# Nanobody recognition of an archaeal Pcc1-like subunit

An arginine stands on a β-strand of the KEOPS complex Pcc1-like subunit from unclassified Candidatus Bathyarchaeota, offering both a positive charge and a long stem to pack against. A loop and a helix complete the site, which is the target of a 125-residue nanobody. Every structure here, and every gain, loss or tie in binding, is calculated rather than measured.

Target sequence: MEAEAEVRVKLPGDLLEIALNSLLPETKVLFPRTRVKIESLNGELILEFEAKDTSALRAVLNSYLGWLKMIDEIYRRLERQKAS

Starting nanobody: DVQLVESGGGLVQPGGSLRLSCAASGRTSSIYIMGWFRQAPGKEREFVVAISRAGITDDAVSLEGRFTISRDNAKNTVYLQINSLRPEDTAVYYCASSSSNSITIYDGPPELDYWGQGTLVTVSS

Structure prediction before any mutation:
Amino acid sequence: MEAEAEVRVKLPGDLLEIALNSLLPETKVLFPRTRVKIESLNGELILEFEAKDTSALRAVLNSYLGWLKMIDEIYRRLERQKAS
Amino acid sequence: DVQLVESGGGLVQPGGSLRLSCAASGRTSSIYIMGWFRQAPGKEREFVVAISRAGITDDAVSLEGRFTISRDNAKNTVYLQINSLRPEDTAVYYCASSSSNSITIYDGPPELDYWGQGTLVTVSS
Repeated sequence: MEAEAEVRVKLPGDLLEIALNSLLPETKVLFPRTRVKIESLNGELILEFEAKDTSALRAVLNSYLGWLKMIDEIYRRLERQKAS
Repeated sequence: DVQLVESGGGLVQPGGSLRLSCAASGRTSSIYIMGWFRQAPGKEREFVVAISRAGITDDAVSLEGRFTISRDNAKNTVYLQINSLRPEDTAVYYCASSSSNSITIYDGPPELDYWGQGTLVTVSS
């Protein structure tokens, strides 16, 4: 049975490039039989997940949201350093 | 949109080498992935190798390291070095790239949005 999820996050556009550059190709090996479509549209990052089951879906979601949280924290630190 | 132009194909002898080039033009500033596929006569198109903007590569294991990709981001160009050419490498080689606003990640070949017209590589005895 296939499990699906969609996540929408409002992010600056340059974070999309950072996330994508850090995820290929090792991400493909970590999540077999999982498909992630990542799209940037109108200031939002849209992630669409398809997985073989809910256990696989949870694993890939946790990994991607954790990576996005880390990227967001780094970005906020860099922006604070520029605002002096 | 992105336009891709391949060059460098031709006729070579077994054991020889070729370097293919693919120049991207148009809306190139955010191209994330570029790569190479090939299609031999009567066969399905197969993934060869891809490279991210940061230089991270993804290659088909069956090619045994004979194919090396590199990328020059300033020129929006990727190169494919093909060494120790064999007759079974005869194919049309296609350059492909992602769009700037979407990408799909899964455990198969990368899904890419823009494609060149291809350049023919012929390896003959």

Numbering is sequential along each chain, without an antibody scheme. Initially, the nanobody's CDR3 pairs its backbone with the target strand around Arg35, while CDR1 and CDR2 face the helix bearing Leu24. Mutations are always in the nanobody, and each mutant is compared with the working design, the best so far.

## 1. P109V

Pro109 in CDR3 makes no lasting contact with the target. P109V is worth a look, because it greatly improves predicted binding, and it enters the working design.

Valine makes no lasting contact either, but nearby Tyr106 now packs against target Arg33 and Thr34, and Asp107 pairs its backbone with Thr34. Some contacts disappear, including the salt bridge from Asp58 to target Lys28. Removing proline's ring probably lets CDR3 settle better against the target loop.

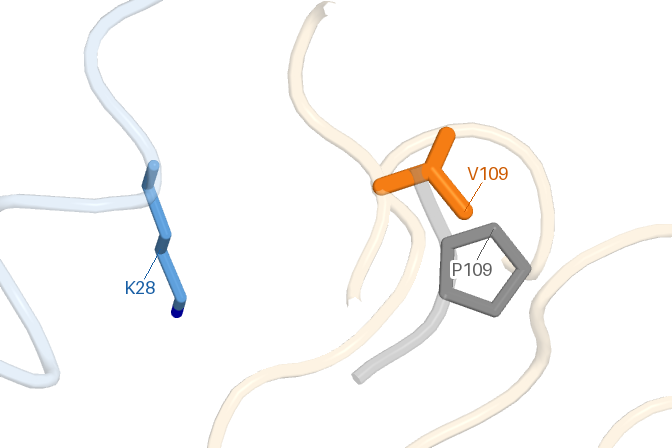
P109V near target Lys28, with the old side chain gray, the new one orange and target residues blue. Here and below, any dashes link polar atoms that lie close in one sampled model; the text goes by what most predictions agree on, which may be fewer bonds.

## 2. S102T/I105T/Y106H

In CDR3, Ser102 touches target Glu39, Ile105 meets Thr27 and pairs with the Val36 backbone, and Tyr106 covers Arg33 through Arg35. The computed effect on binding is strongly unfavorable.

No reliable pose emerges. Smaller, more polar side chains at 105 and 106 may weaken packing, but no single mutation can be blamed.

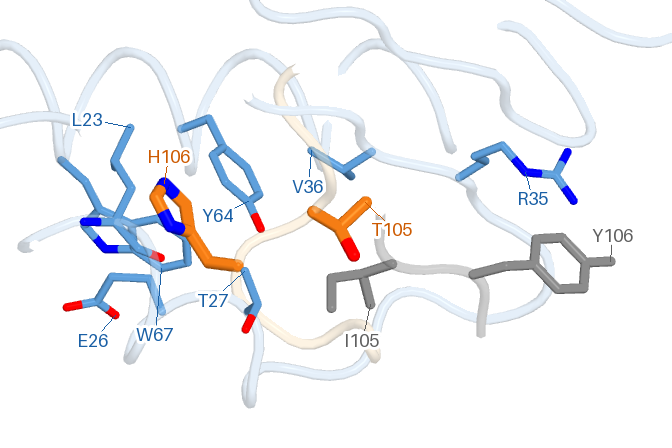
I105T and Y106H laid onto the earlier pose, near target Thr27, Arg35 and Val36.

## 3. I33V/R53H/G108D

Ile33 in CDR1 rests on target Leu24, while Arg53 in CDR2 and Gly108 in CDR3 only graze Glu17 and Leu30, respectively. Predicted affinity is greatly diminished versus the working design.

This mutant cannot be placed with confidence. Trimmed packing, a lost positive charge and reduced loop flexibility are all possible causes.

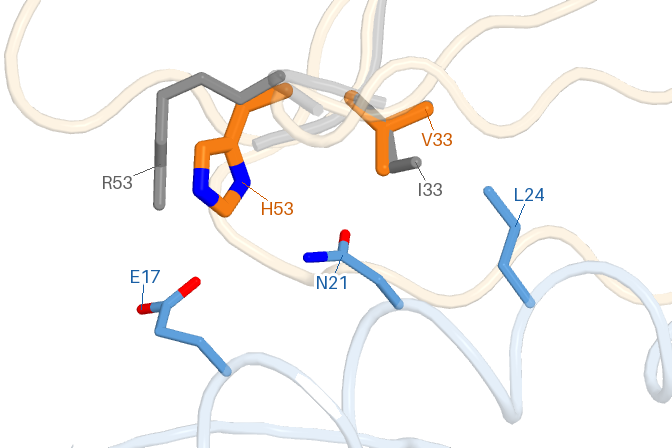
R53H and I33V laid onto the earlier pose, beside target Glu17, Asn21 and Leu24.

## 4. Y32F/A54L/D58F

On the target helix, Leu20 and Asn21 contact the nanobody's Tyr32 in CDR1. In CDR2, Ala54 touches target Asn21 and Asp58 touches Lys28. The modelled verdict is improved binding, and all three mutations join the working design.

Phe32 and Phe58 both reach target Leu24, Leu54 extends to Glu17, and Ser52 gains a hydrogen bond to Asn21. Fuller nonpolar coverage of the helix plausibly explains the gain, though the credit is shared.

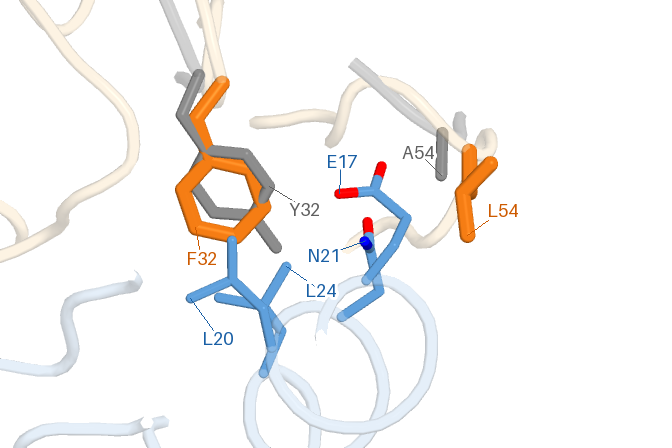
Y32F and A54L against target Glu17, Leu20, Asn21 and Leu24.

## 5. S52T/I103W/E111D

Ser52 hydrogen-bonds to target Asn21. In CDR3, Ile103 packs and pairs with target Ile38, and Glu111 forms a salt bridge with Arg35. With these mutations, predicted binding gets worse.

Those interactions survive, and Trp103 also reaches target Leu20, Leu23, Leu24 and Tyr64. Thr52 touches Leu24 too, but Phe32 and Ile56 lose it. The added bulk may displace existing packing.

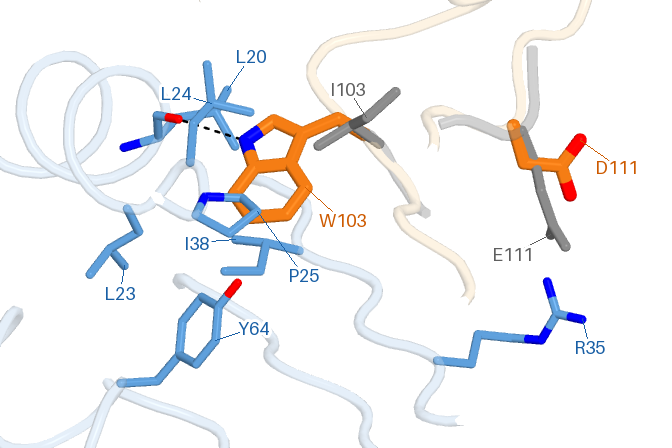
I103W and E111D with target Leu20, Leu24, Arg35, Ile38 and Tyr64.

## 6. Y106E

Tyr106 lies across target Arg33, Thr34 and Arg35. The mutant merits attention because it sharply impairs predicted binding.

Glutamate forms a salt bridge with Arg35 but gives up the ring's packing, and Ile56 loses target Leu24. An exposed charge pair, competing with water, seems a poor substitute for a broad aromatic surface.

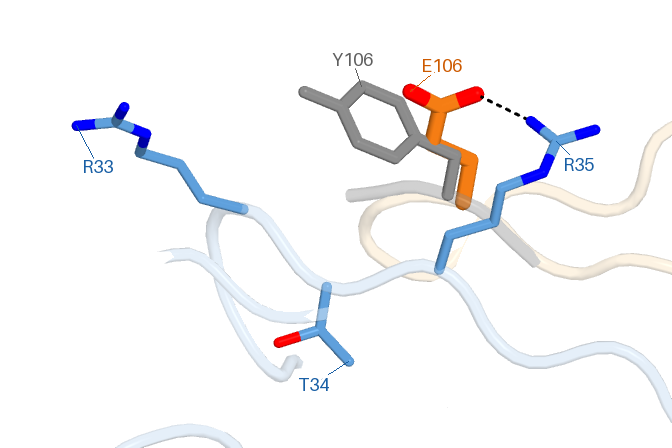
Y106E beside target Arg33, Thr34 and Arg35.

## 7. F32Y/L54Y/N101S

Phe32 covers target Leu20, Asn21 and Leu24, Leu54 touches Glu17 and Asn21, and Asn101 in CDR3 pairs its backbone with Ser40. The calculated effect on binding is unfavorable.

Tyr32 loses target Asn21, Tyr54 loses Glu17, and Ser101 merely brushes the strand. The Ser52 hydrogen bond and a salt bridge from Arg53 to target Glu17 also vanish, suggesting a looser fit on both helix and strand.

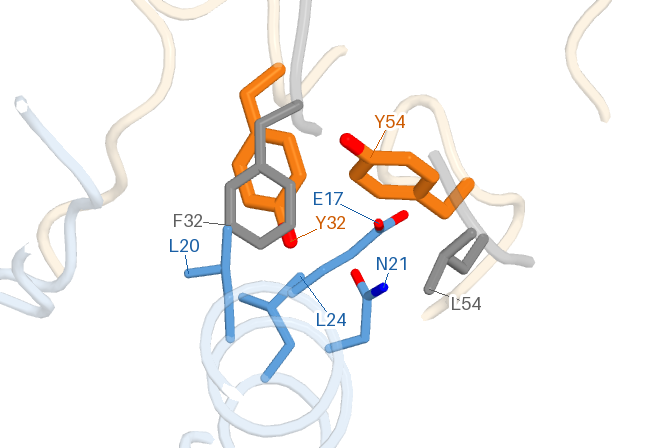
F32Y and L54Y facing target Glu17, Leu20, Asn21 and Leu24.

## 8. F32T/S102V/T104F

Phe32 sits on the target helix, while Ser102 and Thr104 touch the target strand at Glu39 and Arg35. Modelled affinity falls far below that of the working design.

Thr32 keeps only target Asn21. Val102 adds Lys37, and Phe104 trades Arg35 for Lys37. Losing the ring over the target leucines may be costly, although the strand mutations could contribute.

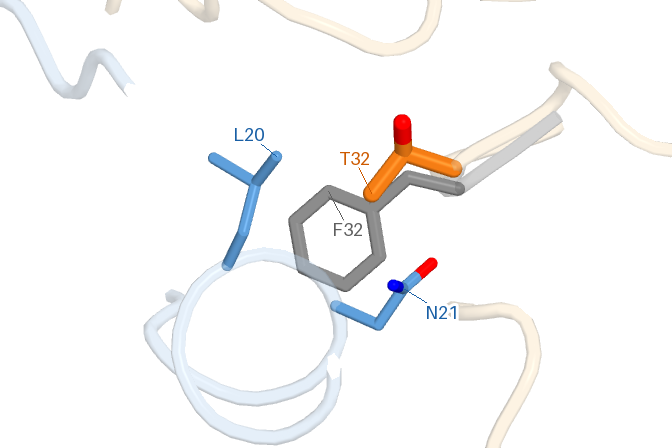
F32T near target Leu20 and Asn21, with the old binder laid onto the new pose.

## 9. N101T

Asn101 makes a backbone-to-backbone hydrogen bond with target Ser40. The computed verdict is reduced binding.

Threonine still bonds to the Ser40 backbone, but the main-chain pairing is gone, and Ile56 leaves target Leu24. Like serine earlier, it fails to preserve the pairing, so asparagine may better suit the local backbone shape.

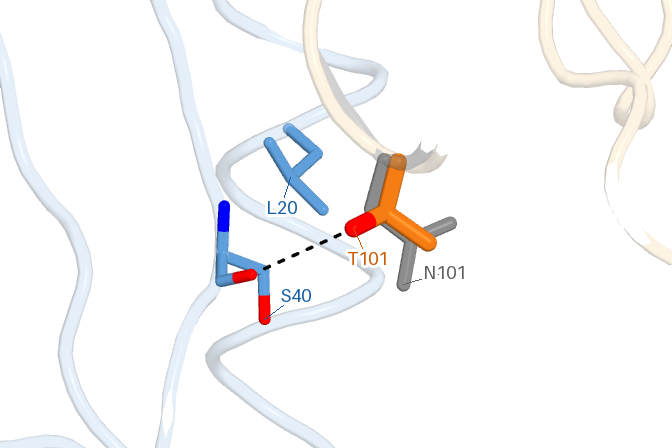
N101T with target Leu20 and Ser40.

## 10. D107L

Asp107 hydrogen-bonds to the backbone of target Arg33 and pairs with that of Thr34. With leucine here, predicted binding gets much worse.

No trustworthy pose results. Leucine's side chain cannot form hydrogen bonds, which probably matters against exposed loop backbone.

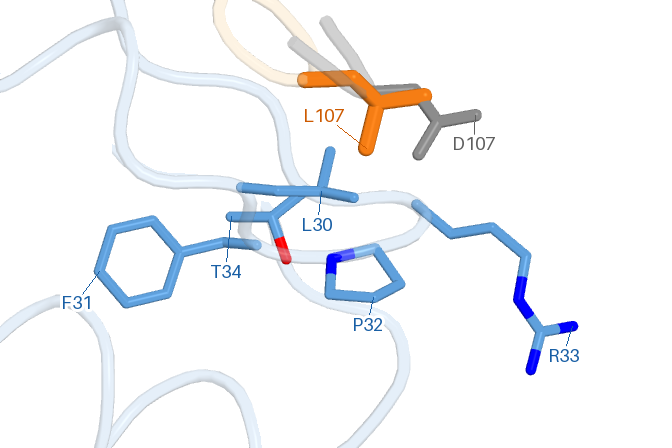
D107L laid onto the earlier pose, beside target Pro32, Arg33 and Thr34.

## 11. E111D

Glu111 forms a salt bridge with target Arg35. E111D is instructive because it leaves predicted binding about the same, and the working design keeps glutamate.

The shorter aspartate holds no steady contact here, so the bridge appears dispensable. This also points toward S52T or I103W as the trouble in mutant 5.

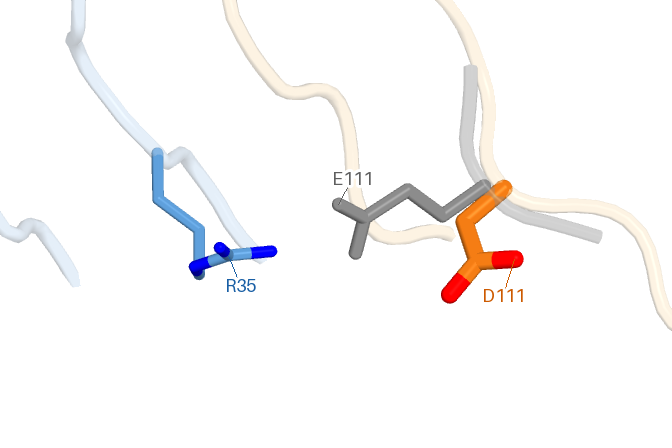
E111D opposite target Arg35.

## 12. G108Y

Gly108 just brushes target Leu30. The modelled effect of tyrosine on binding is unfavorable.

Tyr108 packs against target Pro25, Val29 and Leu30 and hydrogen-bonds to the backbone of the latter two. Yet Phe32 loses target Leu24 and Leu54 loses Glu17. Accommodating the ring may disturb the fit elsewhere.

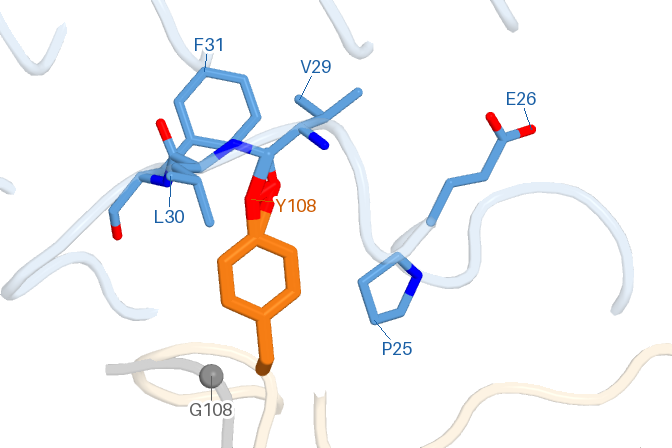
G108Y among target Pro25, Val29 and Leu30.

## 13. S52Y/F58W/D107Q

Ser52 bonds to target Asn21, Phe58 spans Leu24 and Lys28, and Asp107 holds the backbone of Arg33 and Thr34. Predicted affinity is diminished relative to the working design.

Tyr52 bonds to target Glu17 and packs against Asn21 and Leu24, while Phe32, Ile56 and Trp58 all lose Leu24. Gln107 keeps only the Arg33 bond. Crowding at the helix and weaker loop pairing may both contribute.

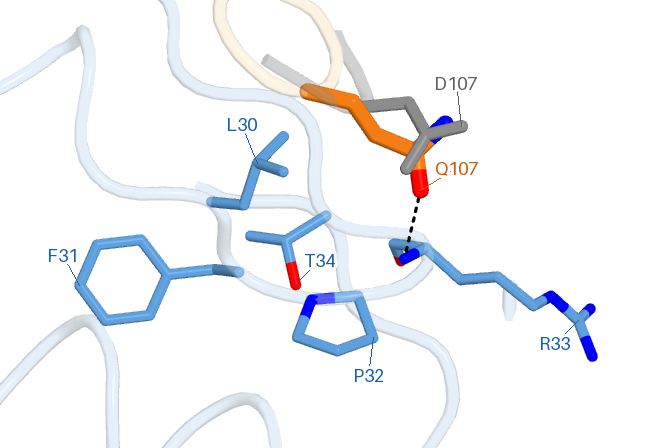
D107Q beside target Pro32, Arg33 and Thr34.

## 14. F58L

Phe58 packs against target Leu24 and Lys28. The computed verdict is essentially unchanged binding, so phenylalanine stays.

Leucine keeps both contacts, and Ile103 gains target Leu24. Nonpolar surface seems sufficient here, aromatic or not.

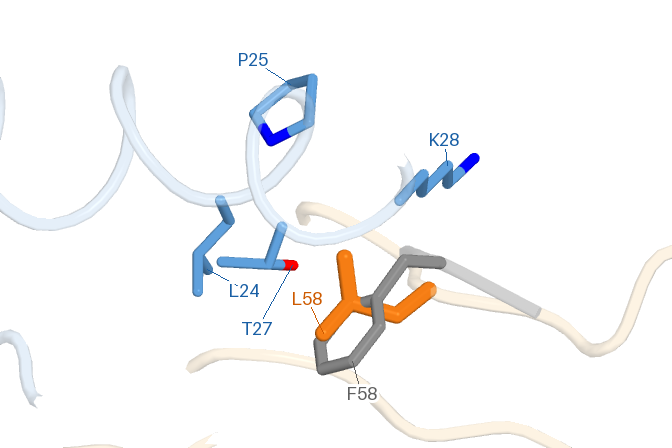
F58L against target Leu24 and Lys28.

## 15. L54I/I56L/T104V

In CDR2, Leu54 touches target Glu17 and Asn21, and Ile56 covers Asn21, Leu24 and Pro25. Thr104 rests on target Arg35. When these three change, expected binding gets worse.

Ile54 loses target Glu17, Leu56 loses Asn21, and Ile33 slips off Leu24, although Val104 adds Lys37. Because leucine and isoleucine are isomers, the lost helix contacts suggest that branching matters.

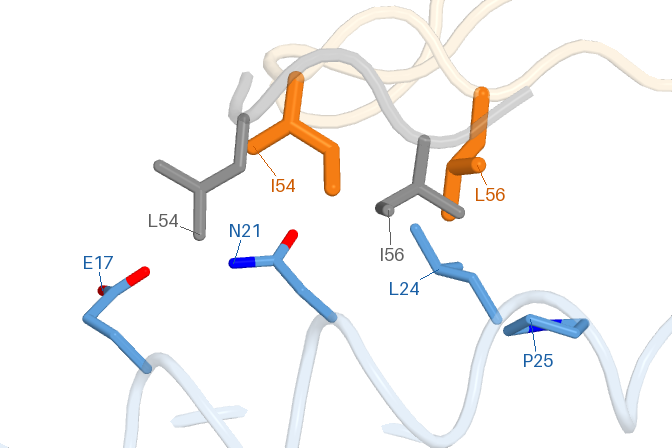
I56L and L54I against target Glu17, Asn21, Leu24 and Pro25.

## 16. F32Y/N101D/Y106E

Phe32 packs against the target helix, Asn101 pairs with target Ser40, and Tyr106 covers Arg33 through Arg35. The combination deserves a look because it severely impairs predicted binding.

The pose shifts. Tyr32 touches only target Glu17, Asp101 scarcely meets Ser40, and Glu106 forms a salt bridge with Arg35 and touches Lys37. Ile103 switches its backbone partner from target Ile38 to Ser40, implying a slipped strand register. Y106E, damaging alone, probably contributes.

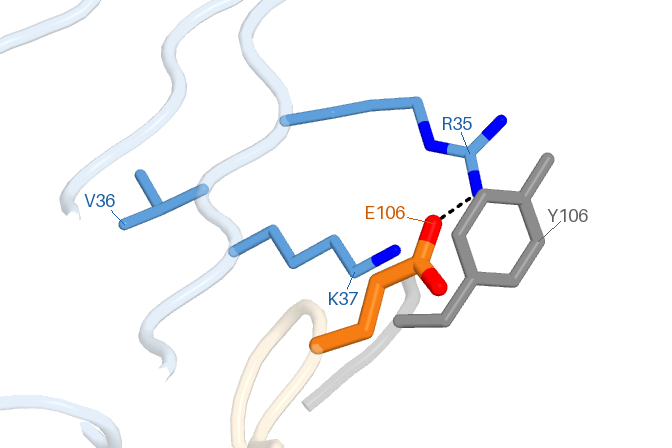
Y106E near target Arg35, Val36 and Lys37, with the old binder laid onto the new pose.

## 17. S102H

Ser102 packs against target Glu39. The calculated effect of histidine on binding is unfavorable.

His102 keeps Glu39 and adds target Lys37, so the contacts do not explain the decline.

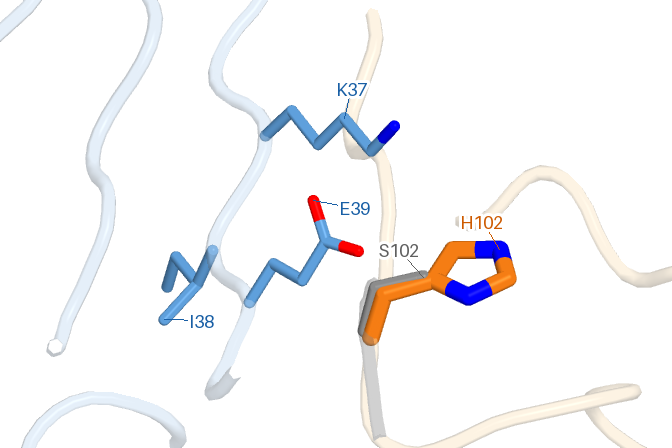
S102H beside target Lys37, Ile38 and Glu39.

## What the target asks of a binder

The best design is mutant 4, carrying Y32F/A54L/D58F/P109V. Its predicted binding is far better than the starting nanobody's, with moderate confidence in the modelled interface.

Final nanobody: DVQLVESGGGLVQPGGSLRLSCAASGRTSSIFIMGWFRQAPGKEREFVVAISRLGITFDAVSLEGRFTISRDNAKNTVYLQINSLRPEDTAVYYCASSSSNSITIYDGVPELDYWGQGTLVTVSS

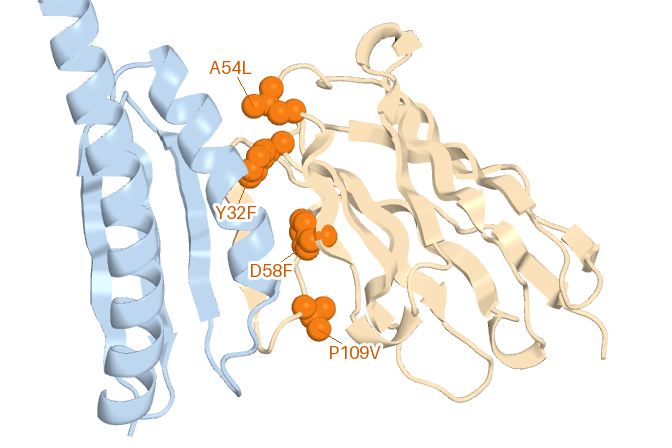
The final complex, with the target pale blue, the nanobody pale orange and side chains that differ from the start as orange spheres.

Along the target strand and loop, the predictions favor CDR3 backbone pairing: Asn101 with target Ser40, Ile103 with Ile38, Ile105 with Val36, and Asp107 with Thr34. They prefer serine to histidine at 102, tyrosine to glutamate at 106, aspartate to leucine at 107, glycine to tyrosine at 108, and valine to proline at 109.

On the helix, they favor fitted nonpolar side chains around target Leu24 and its neighbors: Phe32, Ile33, Leu54, Ile56, and phenylalanine or leucine at 58, with Ser52 bonding to target Asn21. Most of these were varied only in groups, so individual preferences are less certain.

The models discourage trading aromatic packing for a salt bridge to target Arg35, disturbing the backbone pairing, and adding bulk that gains contacts locally while loosening the hold on the helix.